Client: Which surface does this antibody Fv cover? Its target is a bacterial methylated-DNA-[protein]-cysteine S-methyltransferase DNA binding domain-containing protein.

Target: MLSFKERVYTIVSSIPRGEILTYKQVARLAGGPRAYRAVGNILHRHTVATLPCHRVIRSDGSIGGYQWGKQKKKRLLLKEGVKV

Starting binder: VH: EVQLLESGGGLVQPGGSLRLSCAASGFTFDVPIMSWVRQAPGKGLEWVSSIIVLLGLTYYADSVKGRFTISRDNSKNTLYLQMNSLRAEDTAVYYCARPYSSDSDYPHALDVWGQGTTVTVSS VL: QAVLTQPASLSASPGASASLTCTLRSGISVGRRDIYWYQQKPGSPPQYLLRYFSDSNKQQGSGVPSRFSGSKDASANAGILLISGLQSEDEADYYCMIAQFLEYVFGGGTKLTVL

Consultant: It covers a helix near the N-terminus, the following loop and neighboring patches. The structures are modeled, so every binding effect here is a prediction rather than a measurement. Binder residues carry H: or L: for heavy or light chain, target residues have no prefix, and numbering is sequential along each chain.

Client: H:L55 rests against R7, T10 and I11 on that helix. Does L to V at position H:55 tend to improve or spoil binding?

Consultant: It tends to spoil predicted binding. No reliable pose emerges; valine may be too short to reach the helix.

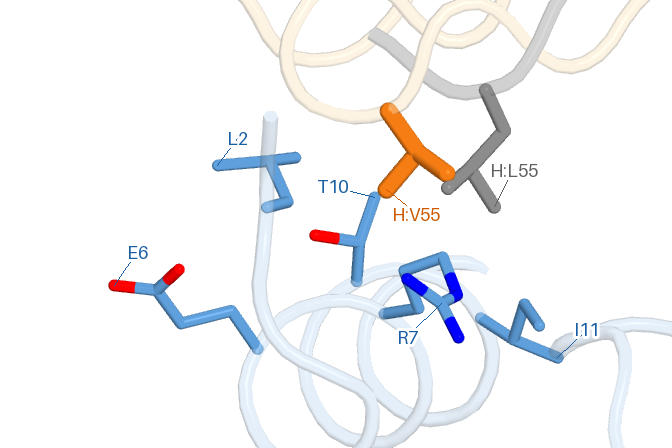
L to V at position H:55 near R7, T10 and I11, with the old side chain gray, the new orange and target residues blue. Only one of the repeated predictions is pictured each time, with dashes for its possible hydrogen bonds; the text follows the consensus of the predictions, so the two can differ.

Client: L:A99 touches P16. Does A to Y at position L:99 undermine the baseline, our best design so far?

Consultant: Yes, it undermines modeled binding and leaves the placement uncertain. Tyrosine probably crowds P16.

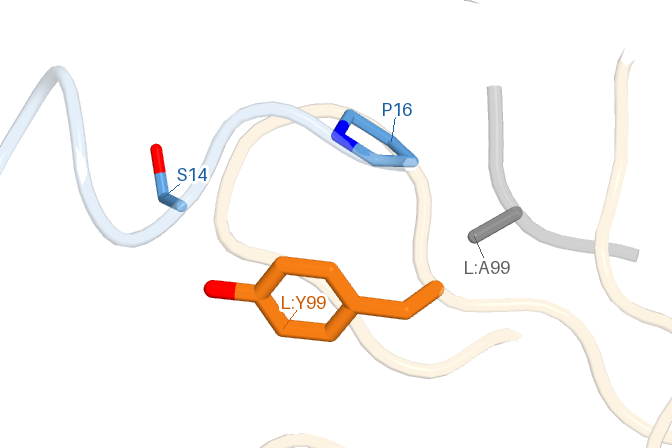
A to Y at position L:99, near S14 and P16.

Client: Would A to I at position L:99, at that same P16 contact, hurt the grip?

Consultant: Yes, predicted binding weakens, again without a dependable pose. Both replacements suggest room for only a small residue.

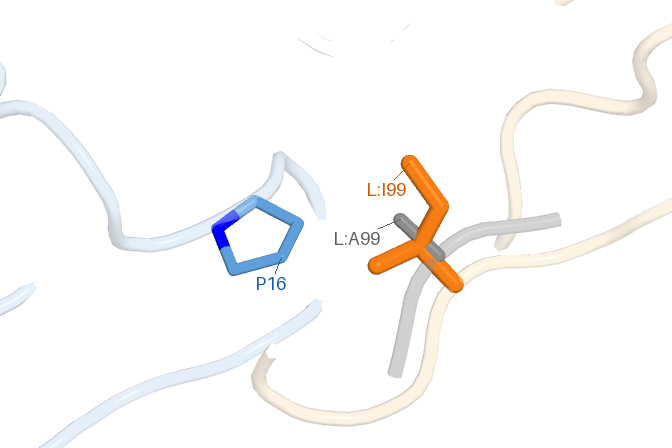
A to I at position L:99, near P16.

Client: Back at the leucine against R7, T10 and I11, does L to Q at position H:55 improve or spoil binding?

Consultant: It is predicted to spoil it, with the geometry unresolved. Taken with valine, this suggests the site needs both reach and hydrophobicity.

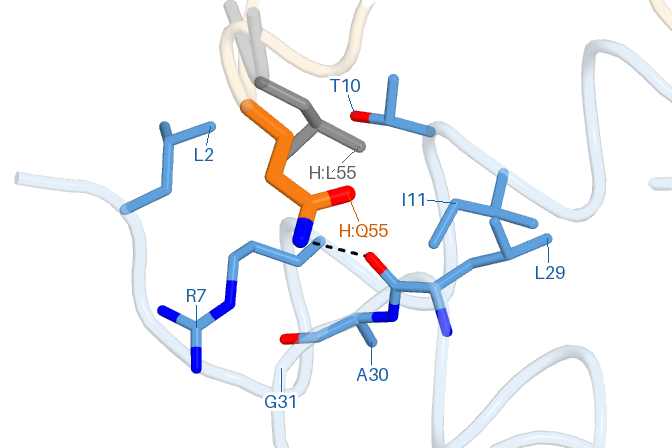
L to Q at position H:55, near R7, T10 and I11.

Client: H:S104 hydrogen-bonds to T50, while L:Q100 grazes P16 and E19. Do S to P at position H:104 and Q to H at position L:100 together undermine the baseline?

Consultant: No, they build on it in the predictions, and both carry forward. Proline lies against T50, histidine contacts and hydrogen-bonds to E19, and the L:F101 backbone gains a bond to E19. Better anchoring of E19 may help, but neither mutation can be credited alone.

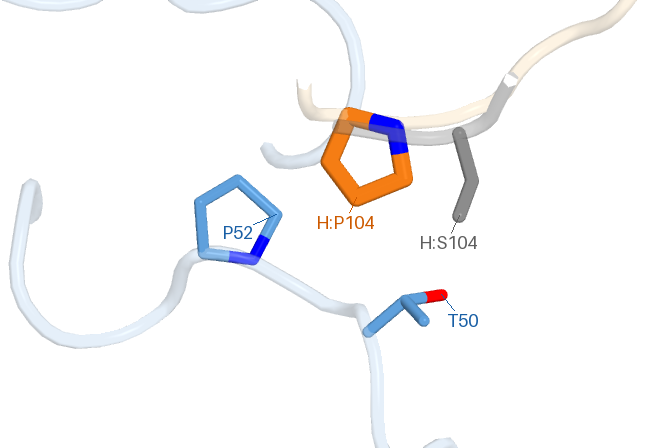
S to P at position H:104, near T50 and P52.

Client: L:N57 only brushes R17. Would N to R at position L:57 hurt the grip?

Consultant: Yes, expected binding weakens. The pose is uncertain, though repulsion between the two arginines is plausible.

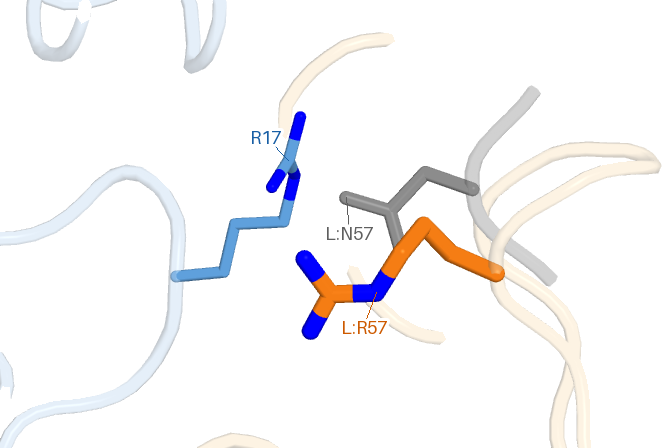
N to R at position L:57, near R17.

Client: L:R33 forms a salt bridge with E19. Does R to K at position L:33 tend to improve or spoil binding?

Consultant: It tends to improve predicted binding and joins the baseline. Lysine keeps the bridge, while L:R32 loses its hydrogen bond to the G81 backbone. These contacts don't explain the gain.

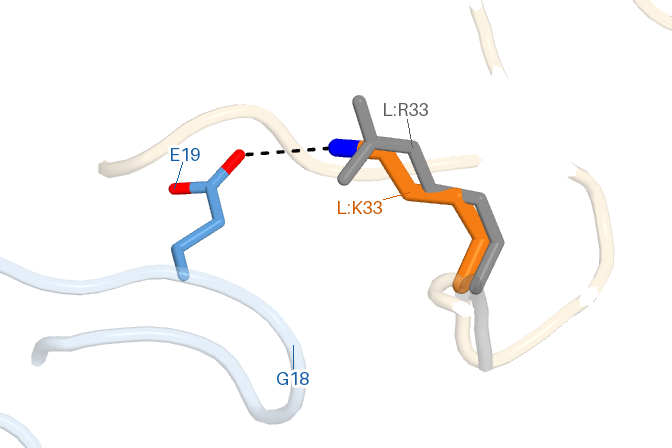
R to K at position L:33, near G18 and E19.

Client: H:L54 hardly reaches the target's L2. Does L to G at position H:54 undermine the baseline?

Consultant: Yes, predicted binding falls sharply, with no trustworthy pose. So light a contact cannot readily account for that; glycine may loosen the binder's loop.

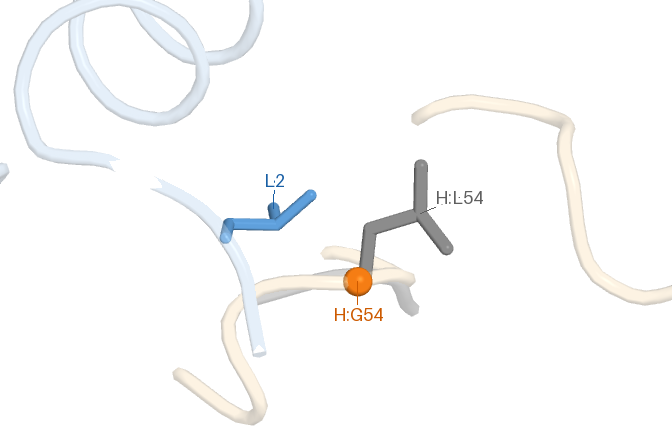
L to G at position H:54, laid onto the earlier design's pose near the target's L2.

Client: In the current baseline, L:N57 leans on R17. Would N to Q at position L:57 hurt the grip?

Consultant: No, the modeled grip improves, so glutamine stays. It retains the packing and adds a hydrogen bond to R17, probably because the extra methylene brings its amide within reach.

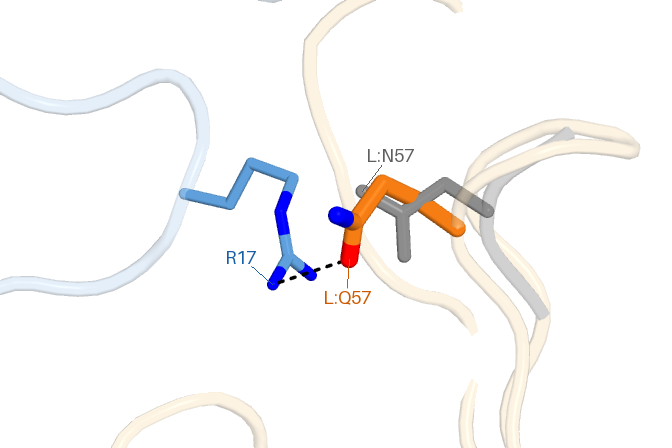
N to Q at position L:57, near R17.

Client: H:P107 skims S13 and S14. Does P to L at position H:107 improve or spoil binding?

Consultant: It improves computed binding and is kept. Leucine settles against S14, perhaps filling space that proline leaves open.

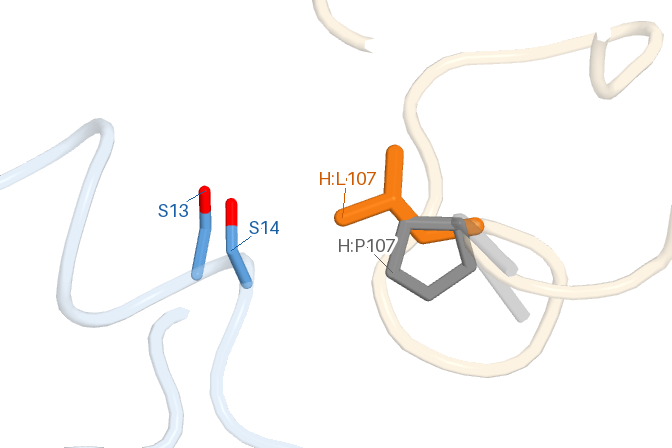
P to L at position H:107, near S13 and S14.

Client: L:F101 nestles among S14, I15, L21 and L29, its backbone bonded to E19. Does F to W at position L:101 undermine that?

Consultant: No, predicted binding keeps pace, and the baseline retains phenylalanine. Tryptophan preserves those contacts and reaches I11, while H:P104 picks up S13. The patch apparently accepts a larger ring without rewarding it.

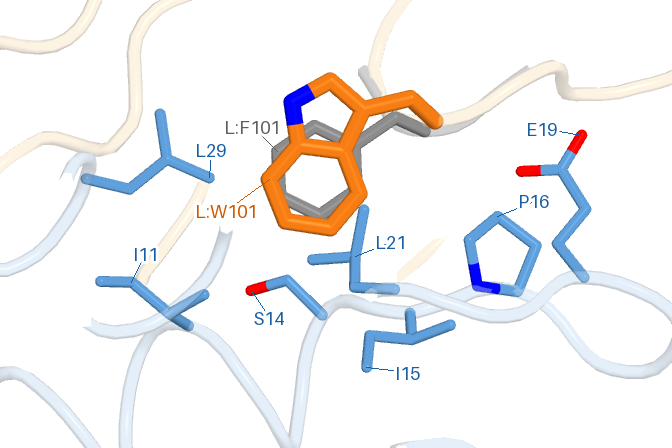
F to W at position L:101, near I11, S14, I15, L21 and L29.

Client: Would F to I at position L:101, in that same patch, hurt the grip?

Consultant: Yes, modeled binding weakens. Isoleucine touches only E19, losing the other packing and the backbone bond. Spanning this patch seems to take an aromatic ring.

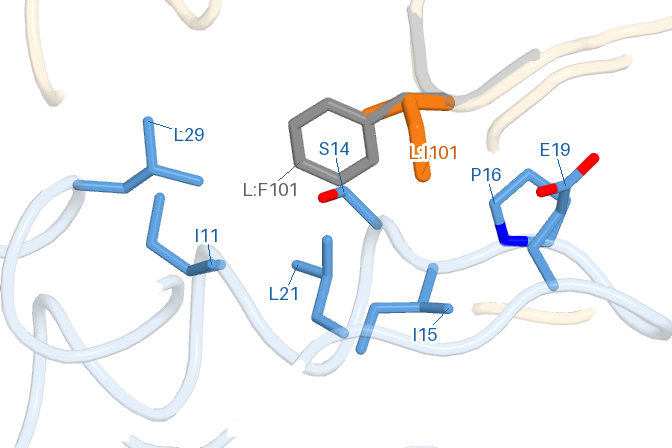
F to I at position L:101, near S14, I15, E19, L21 and L29.

Client: H:M34 makes no consistent target contact. Does M to E at position H:34 improve or spoil binding?

Consultant: It seems to do neither in the predictions, so methionine stays. H:P104 gains contact with S13, but glutamate also has no steady partner on the target, which may explain the tie.

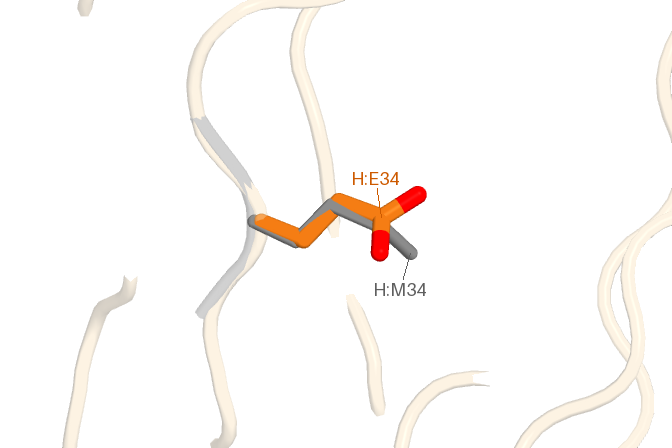
M to E at position H:34, with no target residue close enough to draw.

Client: L:Q57 lies against R17 and hydrogen-bonds to it. Does Q to F at position L:57 undermine the baseline?

Consultant: No, it keeps pace in computed binding, though it isn't adopted. The ring contacts R17 and K79, and that packing may offset the lost hydrogen bond.

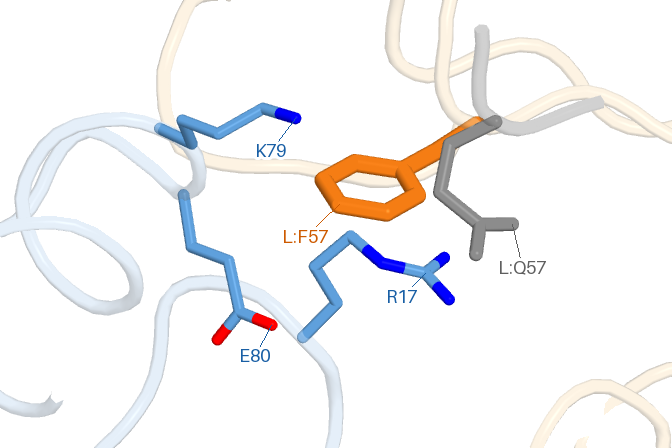
Q to F at position L:57, near R17, K79 and E80.

Client: L:D34 forms a salt bridge with R17. Would D to S at position L:34 hurt the grip?

Consultant: Yes, predicted binding weakens greatly, and no convincing pose appears. The likely cause is losing the negative charge that pairs with R17, especially with the positive L:R51 nearby.

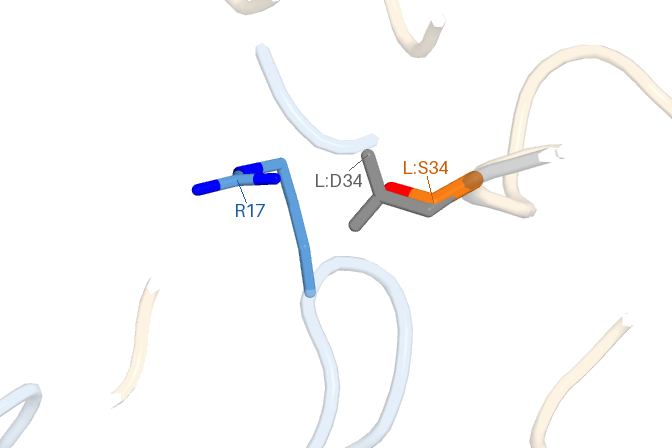
D to S at position L:34, laid onto the earlier design's pose near R17.

Client: H:I52 grazes T10 and S14, and L:D34 holds that bridge. Do I to L at position H:52 and D to L at position L:34 together improve or spoil binding?

Consultant: They spoil modeled binding. H:L52 meets T10, L:L34 touches R17 without a bridge, and L:R51 no longer sits close to R17. The missing charge probably outweighs any benefit, though the two mutations' effects cannot be separated.

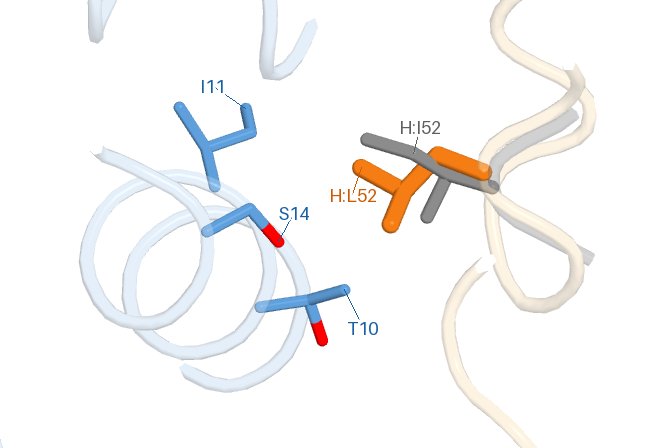
I to L at position H:52, near T10, I11 and S14.

Client: H:P104 rests on T50 and P52; H:H108 touches P16 and hydrogen-bonds to the S14 backbone. Do P to H at position H:104 and H to L at position H:108 undermine the baseline?

Consultant: Yes, severely by prediction, leaving the pose in doubt. Leucine's side chain cannot make that hydrogen bond, and replacing proline may reshape the loop. Either or both could be responsible.

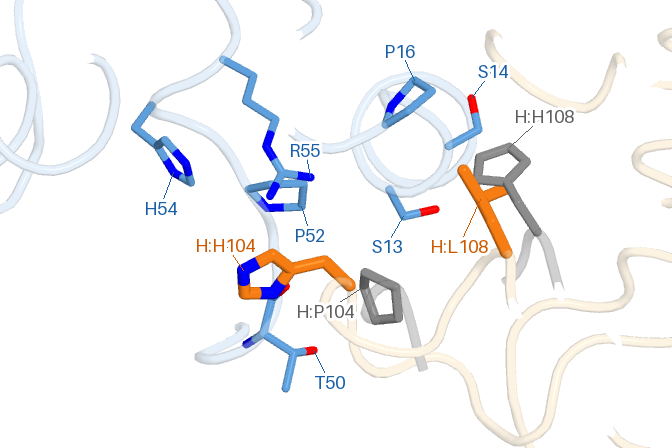
P to H at position H:104 and H to L at position H:108, near S14, P16, T50 and P52.

Client: L:F53 sits against R17 and E80. Would F to Y at position L:53 hurt the grip?

Consultant: Yes, expected binding is far weaker. Tyrosine keeps R17, loses E80 and hydrogen-bonds to the K79 backbone, while L:R32 regains its bond to the G81 backbone. The hydroxyl may disturb the packing, but the contacts don't explain so large a drop.

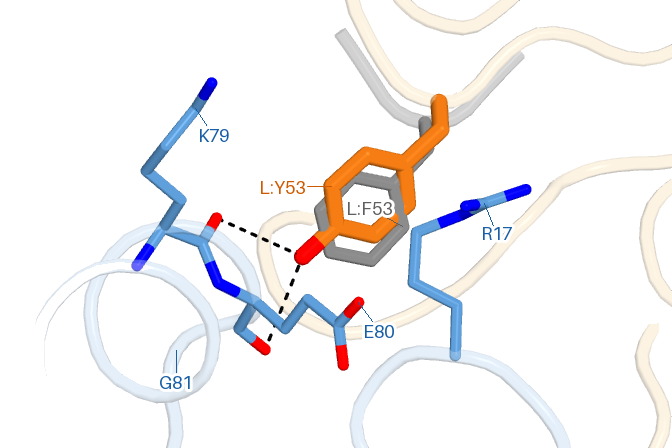
F to Y at position L:53, near R17, K79, E80 and G81.

Client: Which design comes out best overall?

Consultant: The one combining H:P104, H:L107, L:K33, L:Q57 and L:H100, predicted to bind far better than the start, with a confidently modeled interface.

Its sequence: VH: EVQLLESGGGLVQPGGSLRLSCAASGFTFDVPIMSWVRQAPGKGLEWVSSIIVLLGLTYYADSVKGRFTISRDNSKNTLYLQMNSLRAEDTAVYYCARPYSSDPDYLHALDVWGQGTTVTVSS VL: QAVLTQPASLSASPGASASLTCTLRSGISVGRKDIYWYQQKPGSPPQYLLRYFSDSQKQQGSGVPSRFSGSKDASANAGILLISGLQSEDEADYYCMIAHFLEYVFGGGTKLTVL

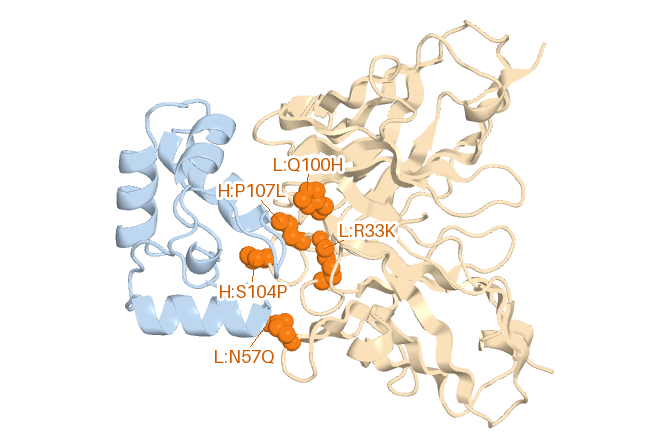
The whole final complex, target pale blue and binder pale orange, with side chains that differ from the start as orange spheres.

Client: What does this target want from a binder?

Consultant: The predictions favor complementary partners for its charged loop. R17 takes salt bridges from L:D34 and H:D105, phenylalanine at L:53, and glutamine or phenylalanine at L:57. E19 takes lysine at L:33 and hydrogen bonds from L:H100 and the L:F101 backbone.

Around these, they favor well-fitted packing: leucines at H:55 and H:107 against the helix, an aromatic at L:101, and a small residue at L:99. H:P104 covers T50 and P52, and H:H108 bonds to the S14 backbone.

They argue against glycine at H:54, shorter or polar residues at H:55, bulk at L:99, arginine at L:57, tyrosine at L:53, removing the charge at L:34, and replacing H:P104 and H:H108 together.